# Minibinder design against a carboxymuconolactone decarboxylase family protein

The target is a carboxymuconolactone decarboxylase family protein from Enterobacterales.

Target sequence: MMTYLTLHTIETAPEASKALLQSSIDNFGWIPNQSAYMAESPALLSAYQYAHELFSHCSLNEQERAIVWITVGINNRCVYTVQAHRWIALHNGVPAELIWQLEYQPETLPPRLAALHAFTRTGLVRPNQETGLDM

Starting binder sequence: EDEEDEELQQLLQFLLDPQDMLFAAFKVVRFFGDDDDDDVVSELLPVFPQFKRVSDEFLERVLEDE

Folding the sequences together gives this model.
Amino acid sequence: MMTYLTLHTIETAPEASKALLQSSIDNFGWIPNQSAYMAESPALLSAYQYAHELFSHCSLNEQERAIVWITVGINNRCVYTVQAHRWIALHNGVPAELIWQLEYQPETLPPRLAALHAFTRTGLVRPNQETGLDM
Amino acid sequence: EDEEDEELQQLLQFLLDPQDMLFAAFKVVRFFGDDDDDDVVSELLPVFPQFKRVSDEFLERVLEDE
């Protein structure tokens, strides 16, 4: 059995990733698995965290941002991503009822949120996707 | 189709979720955000292809080390 990724801690991570992982602890209280794996490449982790920071400053509110992240996890069937972002959303005050609707009855979401969910799902990819920002 | 294939699929999914997240963030801000988001859109625009390029290089290294 081959293991392609190492689940890093601050101690095991490349030096350039240690501060980035500490930022995760400072912001969330723990290191999400995605960050722990990406720490093997400081450039990956840095770009990932930078994009999250940029997104957090957009005009979308907490509920809308949570819908985007959870929808990606659902679309890609990544249980960890869904669970992590559900936890974050709840702790940021997103109603549990809205998260339940998103996961189980997205057609019952308020119209703007339903449209956001549907739009988020478009163009998402499974392995070897080349679409997206090439425009 | 053995345990190695399953772990490879998990690796690919794990790397692709962040790519989908970054792509989703860009397009959602561009089309659901308001006019105040022009700076966010401008700064997000190059991040996805940069992330994808680094991700592809990282994946190539990981698979070669097998």
């Amino acid at each position: 059995m081959m293991t392609y990724l190492t689940l890093h801690t601050i101690e095991t991570a490349p030096e350039a990733s240690k501060a980035l992982l500490q930022s995760s602890i400072d912001n969330f209280g723990w290191i999400p698995n995605q960050s722990a794996y990406m720490a093997e490449s400081p450039a990956l982790l840095s770009a990932y965290q930078y994009a999250h920071e940029l997104f957090s400053h957009c005009s979308l509110n907490e509920q809308e941002r949570a819908i985007v992240w959870i929808t990606v996890g659902i679309n890609n069937r990544c249980v960890y991503t869904v669970q992590a972002h559900r936890w974050i959303a709840l702790h940021n005050g997103v109603p549990a009822e809205l998260i339940w609707q998103l996961e189980y009855q997205p057609e019952t979401l308020p119209p703007r949120l339903a449209a956001l969910h549907a739009f988020t799902r478009t163009g998402l990819v499974r392995p070897n996707q080349e679409t997206g920002l090439d425009m | 189709e053995d345990e190695e294939d399953e772990e490879l699929q998990q690796l690919l999914q794990f790397l692709l979720d962040p790519q989908d997240m970054l792509f989703a963030a860009f397009k959602v801000v561009r089309f659901f955000g308001d006019d105040d988001d022009d700076d966010v859109v401008s700064e997000l625009l190059p991040v996805f292809p940069q992330f994808k390029r680094v991700s592809d290089e990282f994946l190539e290294r990981v698979l070669e080390d097998e």

All structures and binding outcomes here are computed predictions rather than measurements.

Variant 1. Introducing proline 18 to glycine and phenylalanine 58 to leucine into the binder greatly increases its predicted affinity. In the first helix, Pro18 rests against target Met38 and Tyr48, whereas Gly18 only grazes Tyr48. In the second, Leu58 sits more lightly on target Glu40 and Ser41 than phenylalanine does and no longer reaches Leu5. Binder Gln10 gains contact with target Tyr37, and binder Gln13 and Phe14 with target Cys78, while some packing near the target's N-terminus is lost. Removing a proline may let the helix settle better, but neither replacement is tested alone. Both carry forward in the new incumbent.

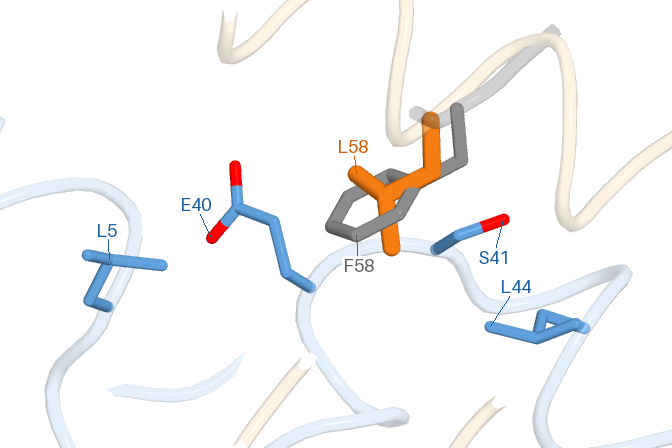
Phenylalanine 58 to leucine, with the old side chain gray, the new one orange, and target Leu5, Glu40, Ser41 and Leu44 blue. Here and below, any dashes link polar atoms that lie close in one sampled model; the description keeps to bonds found in a majority of the models.

Variant 2. Applied to the incumbent, leucine 22 to isoleucine with valine 40 to isoleucine is predicted to be binding-neutral. Either isomer at position 22 meets target Ala51. The longer Ile40 keeps target Cys58 and adds Leu54 and His57, without evident benefit. The incumbent stays.

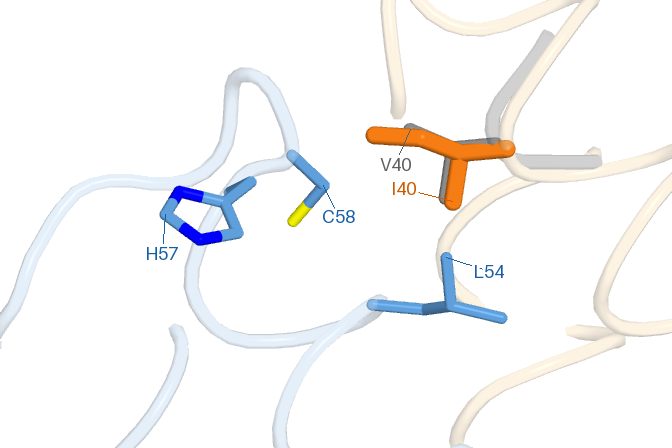
Valine 40 to isoleucine, beside target Leu54, His57 and Cys58.

Variant 3. The variant with alanine 24 to serine and phenylalanine 32 to leucine is expected to bind about equally well. Ser24, like alanine, only brushes the target. Leu32 keeps target Phe119 but loses Ala115, Leu116 and a backbone hydrogen bond to Arg112. Binder Asp20 also lets go of target Val125, so these contacts appear dispensable here. Neither replacement is kept.

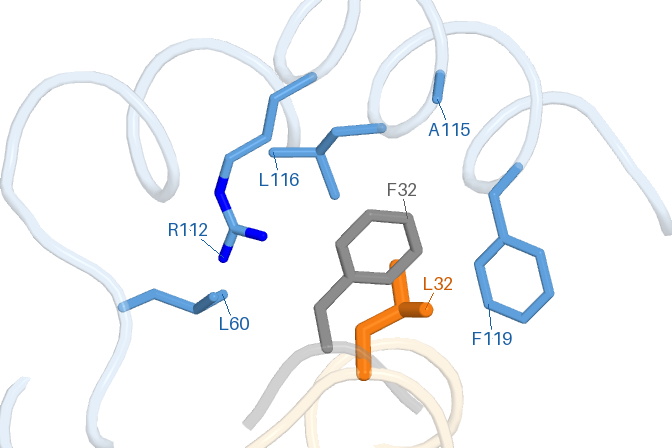
Phenylalanine 32 to leucine, among target Leu60, Arg112, Ala115, Leu116 and Phe119.

Variant 4. Put simply, glutamate 4 to glutamine with aspartate 34 to glutamate leaves the binder's predicted hold much as before. Gln4 gives up the contact with target Met1. Loop residue 34 hydrogen-bonds to target Ser59 through its own backbone, which probably explains why a longer side chain is tolerated. The incumbent is unchanged.

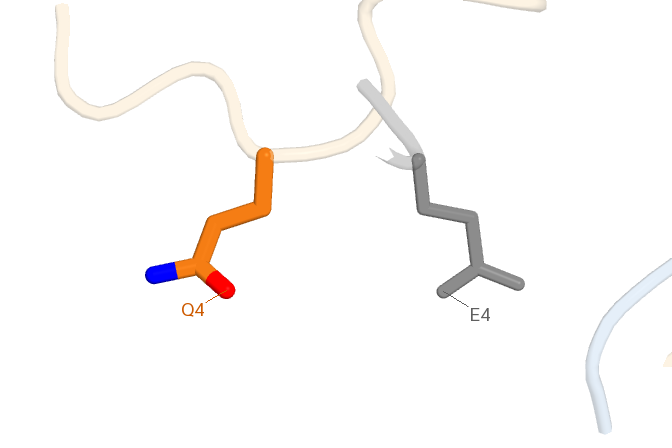
Glutamate 4 to glutamine, with the old binder overlaid on the new pose and no target residue near enough to draw.

Variant 5. Our model estimates that glutamate 4 to leucine with phenylalanine 31 to tyrosine does not appreciably change binding. Position 4 trades target Met1 for Leu5, and either aromatic ring at 31 lies against target Phe119. Binder Asp65 loses its hydrogen bond to target Tyr4 at no apparent cost. The pair is set aside.

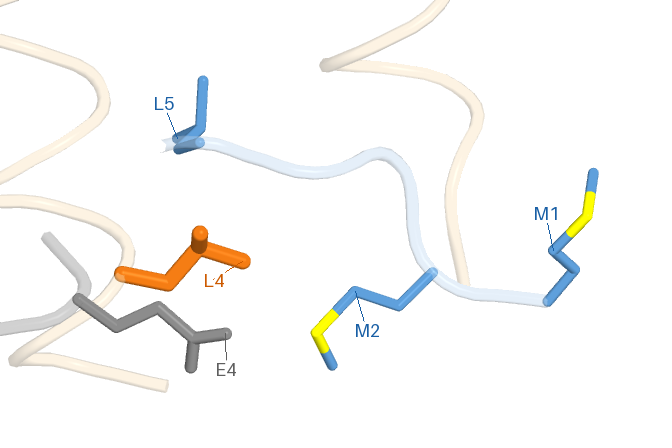
Glutamate 4 to leucine, near target Met1, Met2 and Leu5.

Variant 6. Introducing glutamate 4 to lysine and arginine 61 to lysine leaves predicted affinity about the same. Lys4 only skims the target's N-terminus, and Lys61 rests on target Tyr4 in place of arginine's salt bridge to target Glu40. Neither that bridge nor the charge at position 4 seems essential. The incumbent stands.

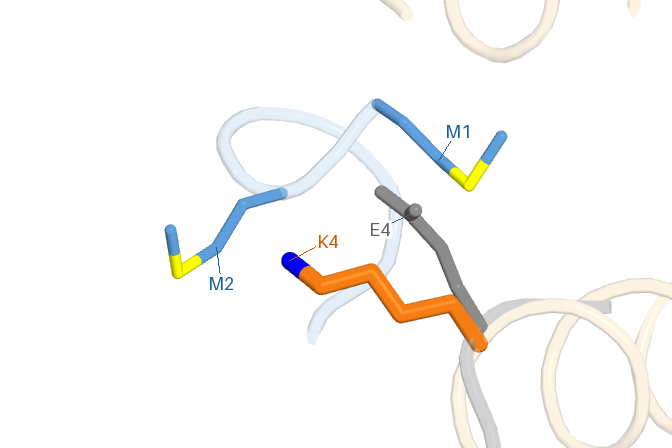
Glutamate 4 to lysine, near target Met1 and Met2.

Variant 7. Applied to the incumbent, valine 47 to methionine with valine 62 to glutamine disfavors binding in the model. Met47 adds target Ala51 to its contacts with Ala47 and Tyr50, but binder Phe51 and Val54 lose target Ala47 and Ala43, respectively. Gln62 retains target Tyr4 and Leu5. The longer methionine may nudge the second helix, or a polar amide may suit the hydrophobic Tyr4 and Leu5 poorly. Both are dropped.

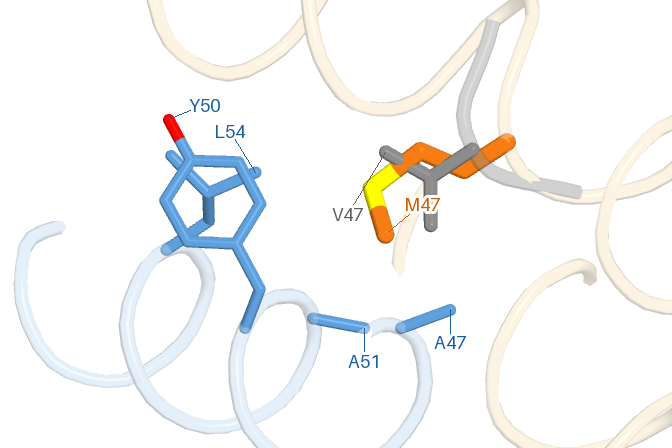
Valine 47 to methionine, facing target Ala47, Tyr50, Ala51 and Leu54.

Variant 8. The variant with glutamate 7 to phenylalanine and glutamate 43 to aspartate is predicted to bind about as well as the incumbent. Phe7 keeps target Leu5 and adds Tyr37. The shorter Asp43 stays on target Leu54 but loses the hydrogen bond to Tyr50. The effects may cancel or may both be small, and neither replacement carries forward.

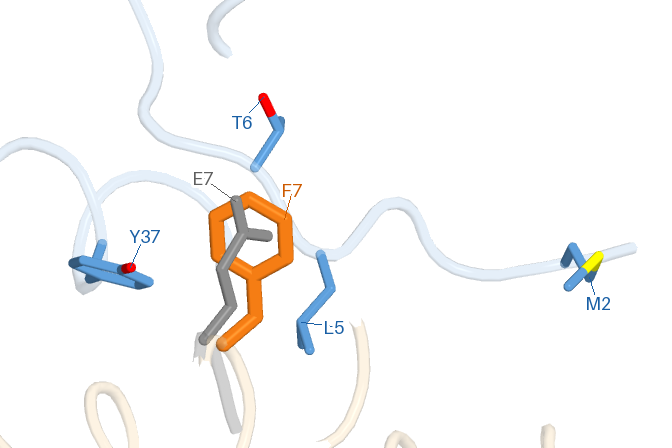
Glutamate 7 to phenylalanine, beside target Met2, Leu5, Thr6 and Tyr37.

Variant 9. Put simply, glutamate 4 to isoleucine with aspartate 17 to glutamate makes the modelled binder stick more tightly. Ile4 leaves target Met1 and just grazes Leu5. Asp17 hydrogen-bonds to target Asn76 and Thr81; Glu17 keeps the Thr81 bond and lays its longer chain against Asn76, Cys78 and Thr81. Binder Gln13 gains a hydrogen bond to the backbone of target Asn76, and binder Val40 reaches target Leu54. The earlier neutral results at position 4 hint that Glu17 matters more, although it is not isolated. Both replacements enter the new incumbent.

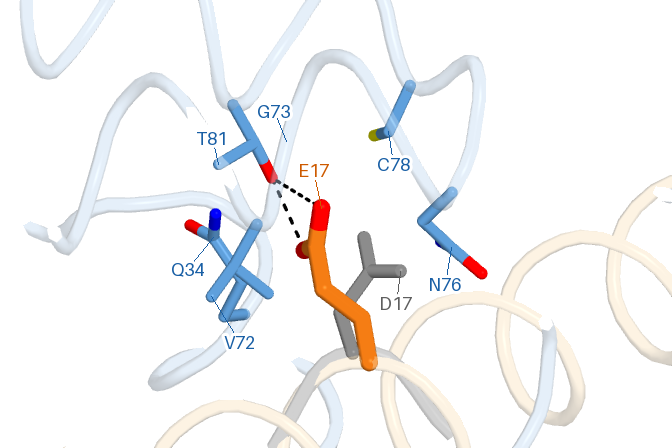
Aspartate 17 to glutamate, among target Gln34, Val72, Gly73, Asn76, Cys78 and Thr81.

Variant 10. Our model estimates that glutamine 13 to glutamate with alanine 24 to serine leaves binding essentially unchanged. Gln13 hydrogen-bonds to target Asn76 and Arg77 and touches Cys78, while Glu13 makes no lasting contact. Ser24 again sits loosely. The contacts do not explain why losing those bonds costs so little. The incumbent stays.

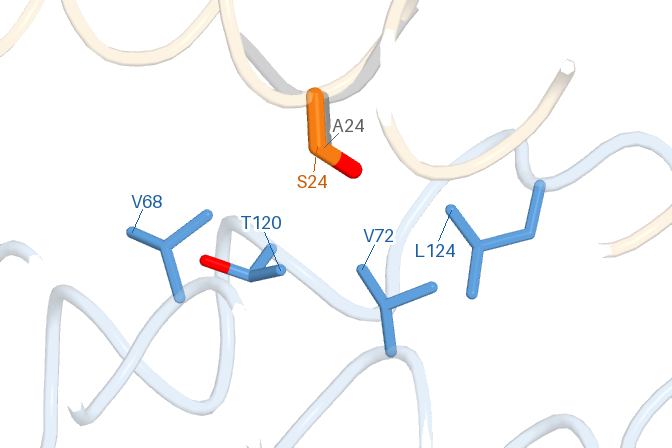
Alanine 24 to serine, facing target Val68, Val72, Thr120 and Leu124.

Variant 11. Introducing valine 28 to tryptophan and valine 29 to isoleucine sharply decreases predicted affinity. Val28 nestles among target Val68, Leu116 and Phe119. Trp28 exchanges Phe119 for Leu60 and hydrogen-bonds to target Thr120, while binder Lys27 loses its hold on that threonine. Ile29 retains target Phe55 and Cys58. Crowding by the large indole is a plausible cause, though the extra bulk at 29 could contribute. Neither is kept.

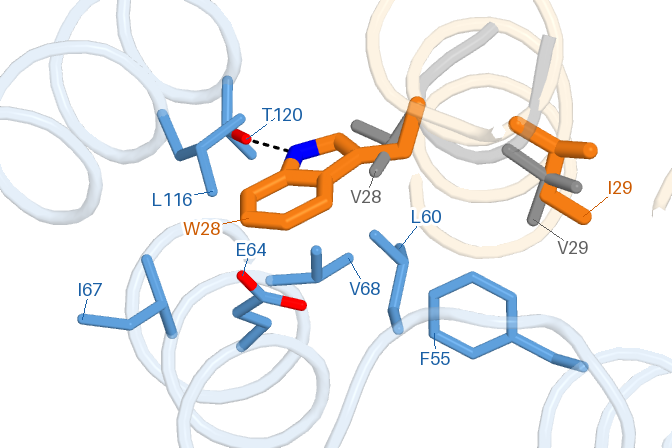
Valine 28 to tryptophan and valine 29 to isoleucine, with target Phe55, Leu60, Glu64, Ile67, Val68, Leu116 and Thr120.

Variant 12. Applied to the incumbent, glutamine 13 to glutamate with methionine 21 to leucine is predicted to disfavor binding. Glu13 again loses glutamine's hydrogen bonds. Met21 spans target Tyr48, Trp69 and Val72, whereas Leu21 meets His52 and Trp69. Since Glu13 is tolerated in variant 10, suspicion falls on the branched leucine, which may fit less well than flexible methionine. The incumbent stands.

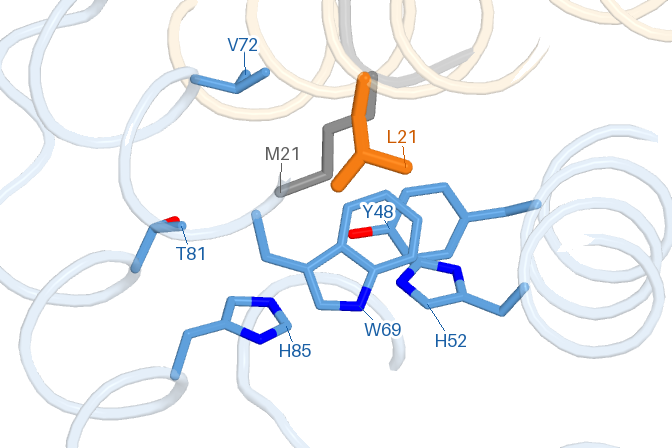
Methionine 21 to leucine, among target Tyr48, His52, Trp69, Val72, Thr81 and His85.

Variant 13. The variant with phenylalanine 14 to alanine and lysine 27 to asparagine is expected to bind worse. Phe14 covers target Asn33, Gln34, Tyr37, Cys78 and Tyr80, of which alanine keeps only Gln34. Lys27 hydrogen-bonds to the backbone of target Phe119, Thr120 and Thr122, but the shorter Asn27 merely leans on Phe119. Either loss could account for the decline, and both replacements are dropped.

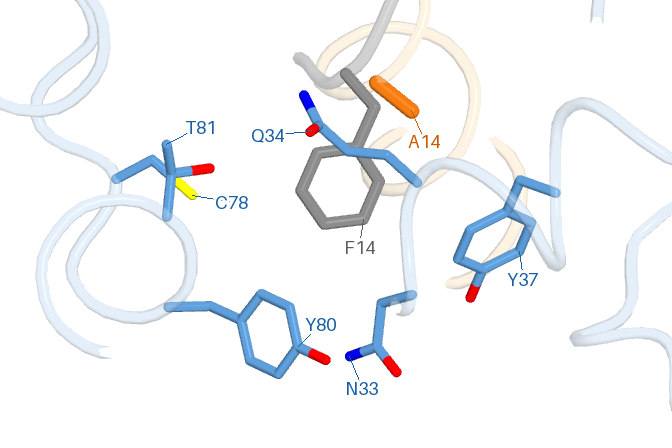
Phenylalanine 14 to alanine, facing target Asn33, Gln34, Tyr37, Cys78, Tyr80 and Thr81.

Variant 14. Put simply, glutamine 13 to leucine with glutamate 17 to histidine loosens the binder's predicted grip. Leu13 keeps target Cys78 but none of glutamine's hydrogen bonds. His17 touches target Val72 and Thr81, giving up Asn76, Cys78 and the hydrogen bond to Thr81. As position 13 can lose its bonds harmlessly, the ring at 17 is the likelier, though unproven, cause. The incumbent is retained.

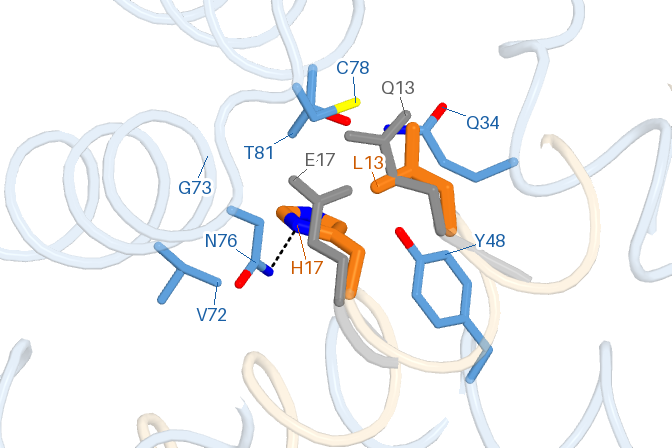
Glutamate 17 to histidine and glutamine 13 to leucine, with target Gln34, Tyr48, Val72, Gly73, Asn76, Cys78 and Thr81.

Variant 15. Our model estimates that phenylalanine 14 to tryptophan with aspartate 37 to histidine greatly diminishes binding. Trp14 meets the same target residues as phenylalanine. Asp37 hydrogen-bonds to both the backbone and side chain of target Ser59, while His37 only rests against it. Binder Lys27 and Phe32 also lose hydrogen bonds to target Thr122 and Arg112, respectively. Loss of the carboxylate, a shift forced by the larger ring, or both may be responsible. Neither carries forward.

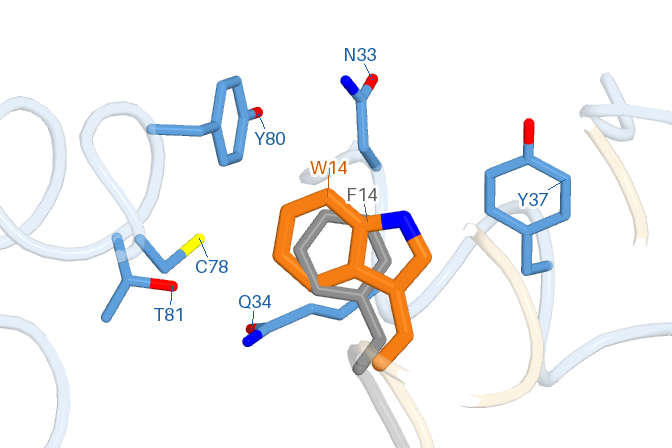
Phenylalanine 14 to tryptophan, facing target Asn33, Gln34, Tyr37, Cys78, Tyr80 and Thr81.

Variant 16. Introducing leucine 8 to isoleucine and alanine 24 to methionine leaves computed affinity about level. Position 8 hardly reaches target Leu5 either way. Met24 extends to target Phe119, Thr120, Gly123 and Leu124, but binder Asp20 and Phe23 lose target Val125 and Gly123, respectively, so the new packing may simply displace the old. The incumbent stays.

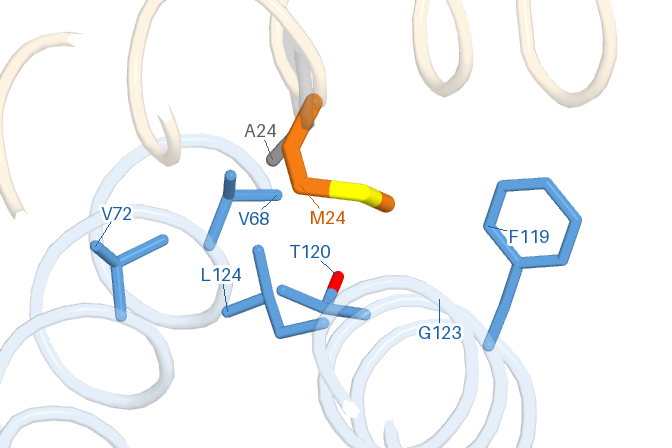
Alanine 24 to methionine, among target Val68, Val72, Phe119, Thr120, Gly123 and Leu124.

Variant 17. Applied to the incumbent, leucine 16 to alanine with leucine 44 to valine strongly disfavors predicted binding. Position 16 makes only glancing contact before and after. Binder Leu44 bridges target Ala51 and Leu54, while valine reaches only Leu54; binder Leu15 also loses target Leu44. These changes seem modest for so large a drop, and valine's lower helix propensity or poorer packing within the binder may contribute. The pair is discarded.

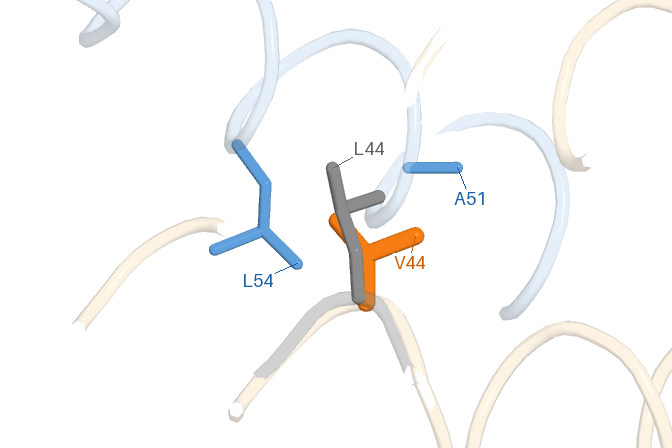
Leucine 44 to valine, beside target Ala51 and Leu54.

Variant 18. The variant with aspartate 20 to tryptophan and aspartate 37 to leucine is predicted to bind worse. Trp20 spreads onto target Val72, Asn75, Asn76 and Arg126 but loses the hydrogen bond to the Val125 backbone. Leu37, whose side chain cannot hydrogen-bond, comes away from target Cys58 and Ser59. Together with variant 15, this suggests a role for Asp37, although neither variant isolates it. The incumbent stands.

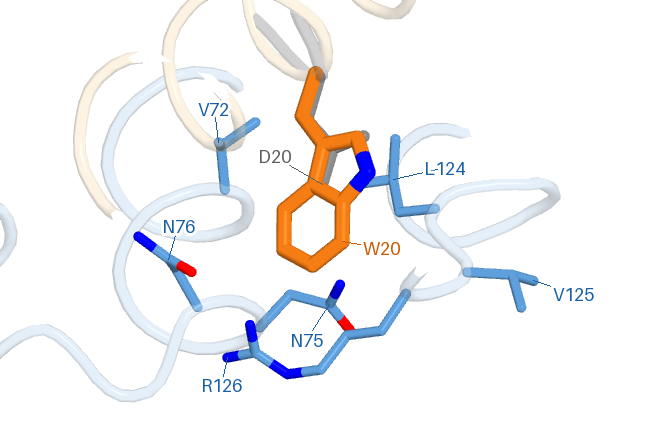
Aspartate 20 to tryptophan, among target Val72, Asn75, Asn76, Leu124, Val125 and Arg126.

The best design overall is variant 9, which carries glutamate 4 to isoleucine, aspartate 17 to glutamate, proline 18 to glycine and phenylalanine 58 to leucine. It is predicted to bind far better than the starting design, with a confidently modelled interface.

Final binder sequence: EDEIDEELQQLLQFLLEGQDMLFAAFKVVRFFGDDDDDDVVSELLPVFPQFKRVSDELLERVLEDE

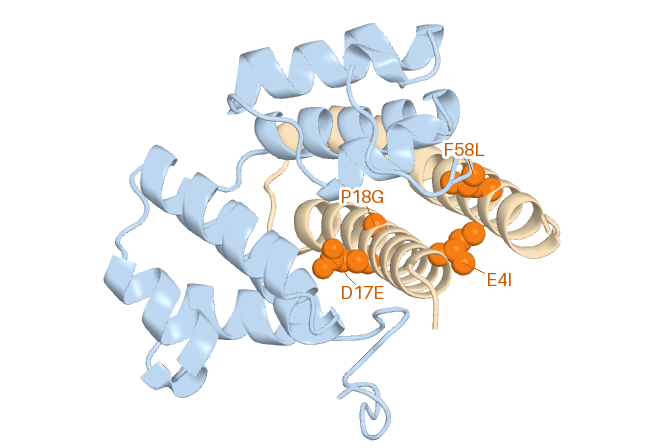
The final complex, with the target pale blue, the binder pale orange and the side chains that differ from the start as orange spheres.

The predictions favor a binder whose first helix carries much of the interface, though paired replacements make each positional preference an inference. That helix does best with phenylalanine at 14 against target Tyr37 and Tyr80, glutamate at 17 reaching target Thr81, and flexible methionine at 21 beside target Trp69 and Val72. Further along, the predictions favor lysine at 27 to bond with the target backbone around Thr120, and compact valines at 28 and 29. Glycine at 18 with leucine at 58 is much preferred to the original proline and phenylalanine. On the second helix, the favored residues are aspartate at 37 for target Ser59, leucine at 44 for target Ala51 and Leu54, and small hydrophobic side chains at 47 and 62.

Binder positions 4 and 24 accept varied side chains, and extra contacts alone do not reliably improve predicted binding. The changes to avoid are adding bulk at 28 and 29, removing the carboxylate at 17 or 37, and shortening 14 with 27 or 16 with 44.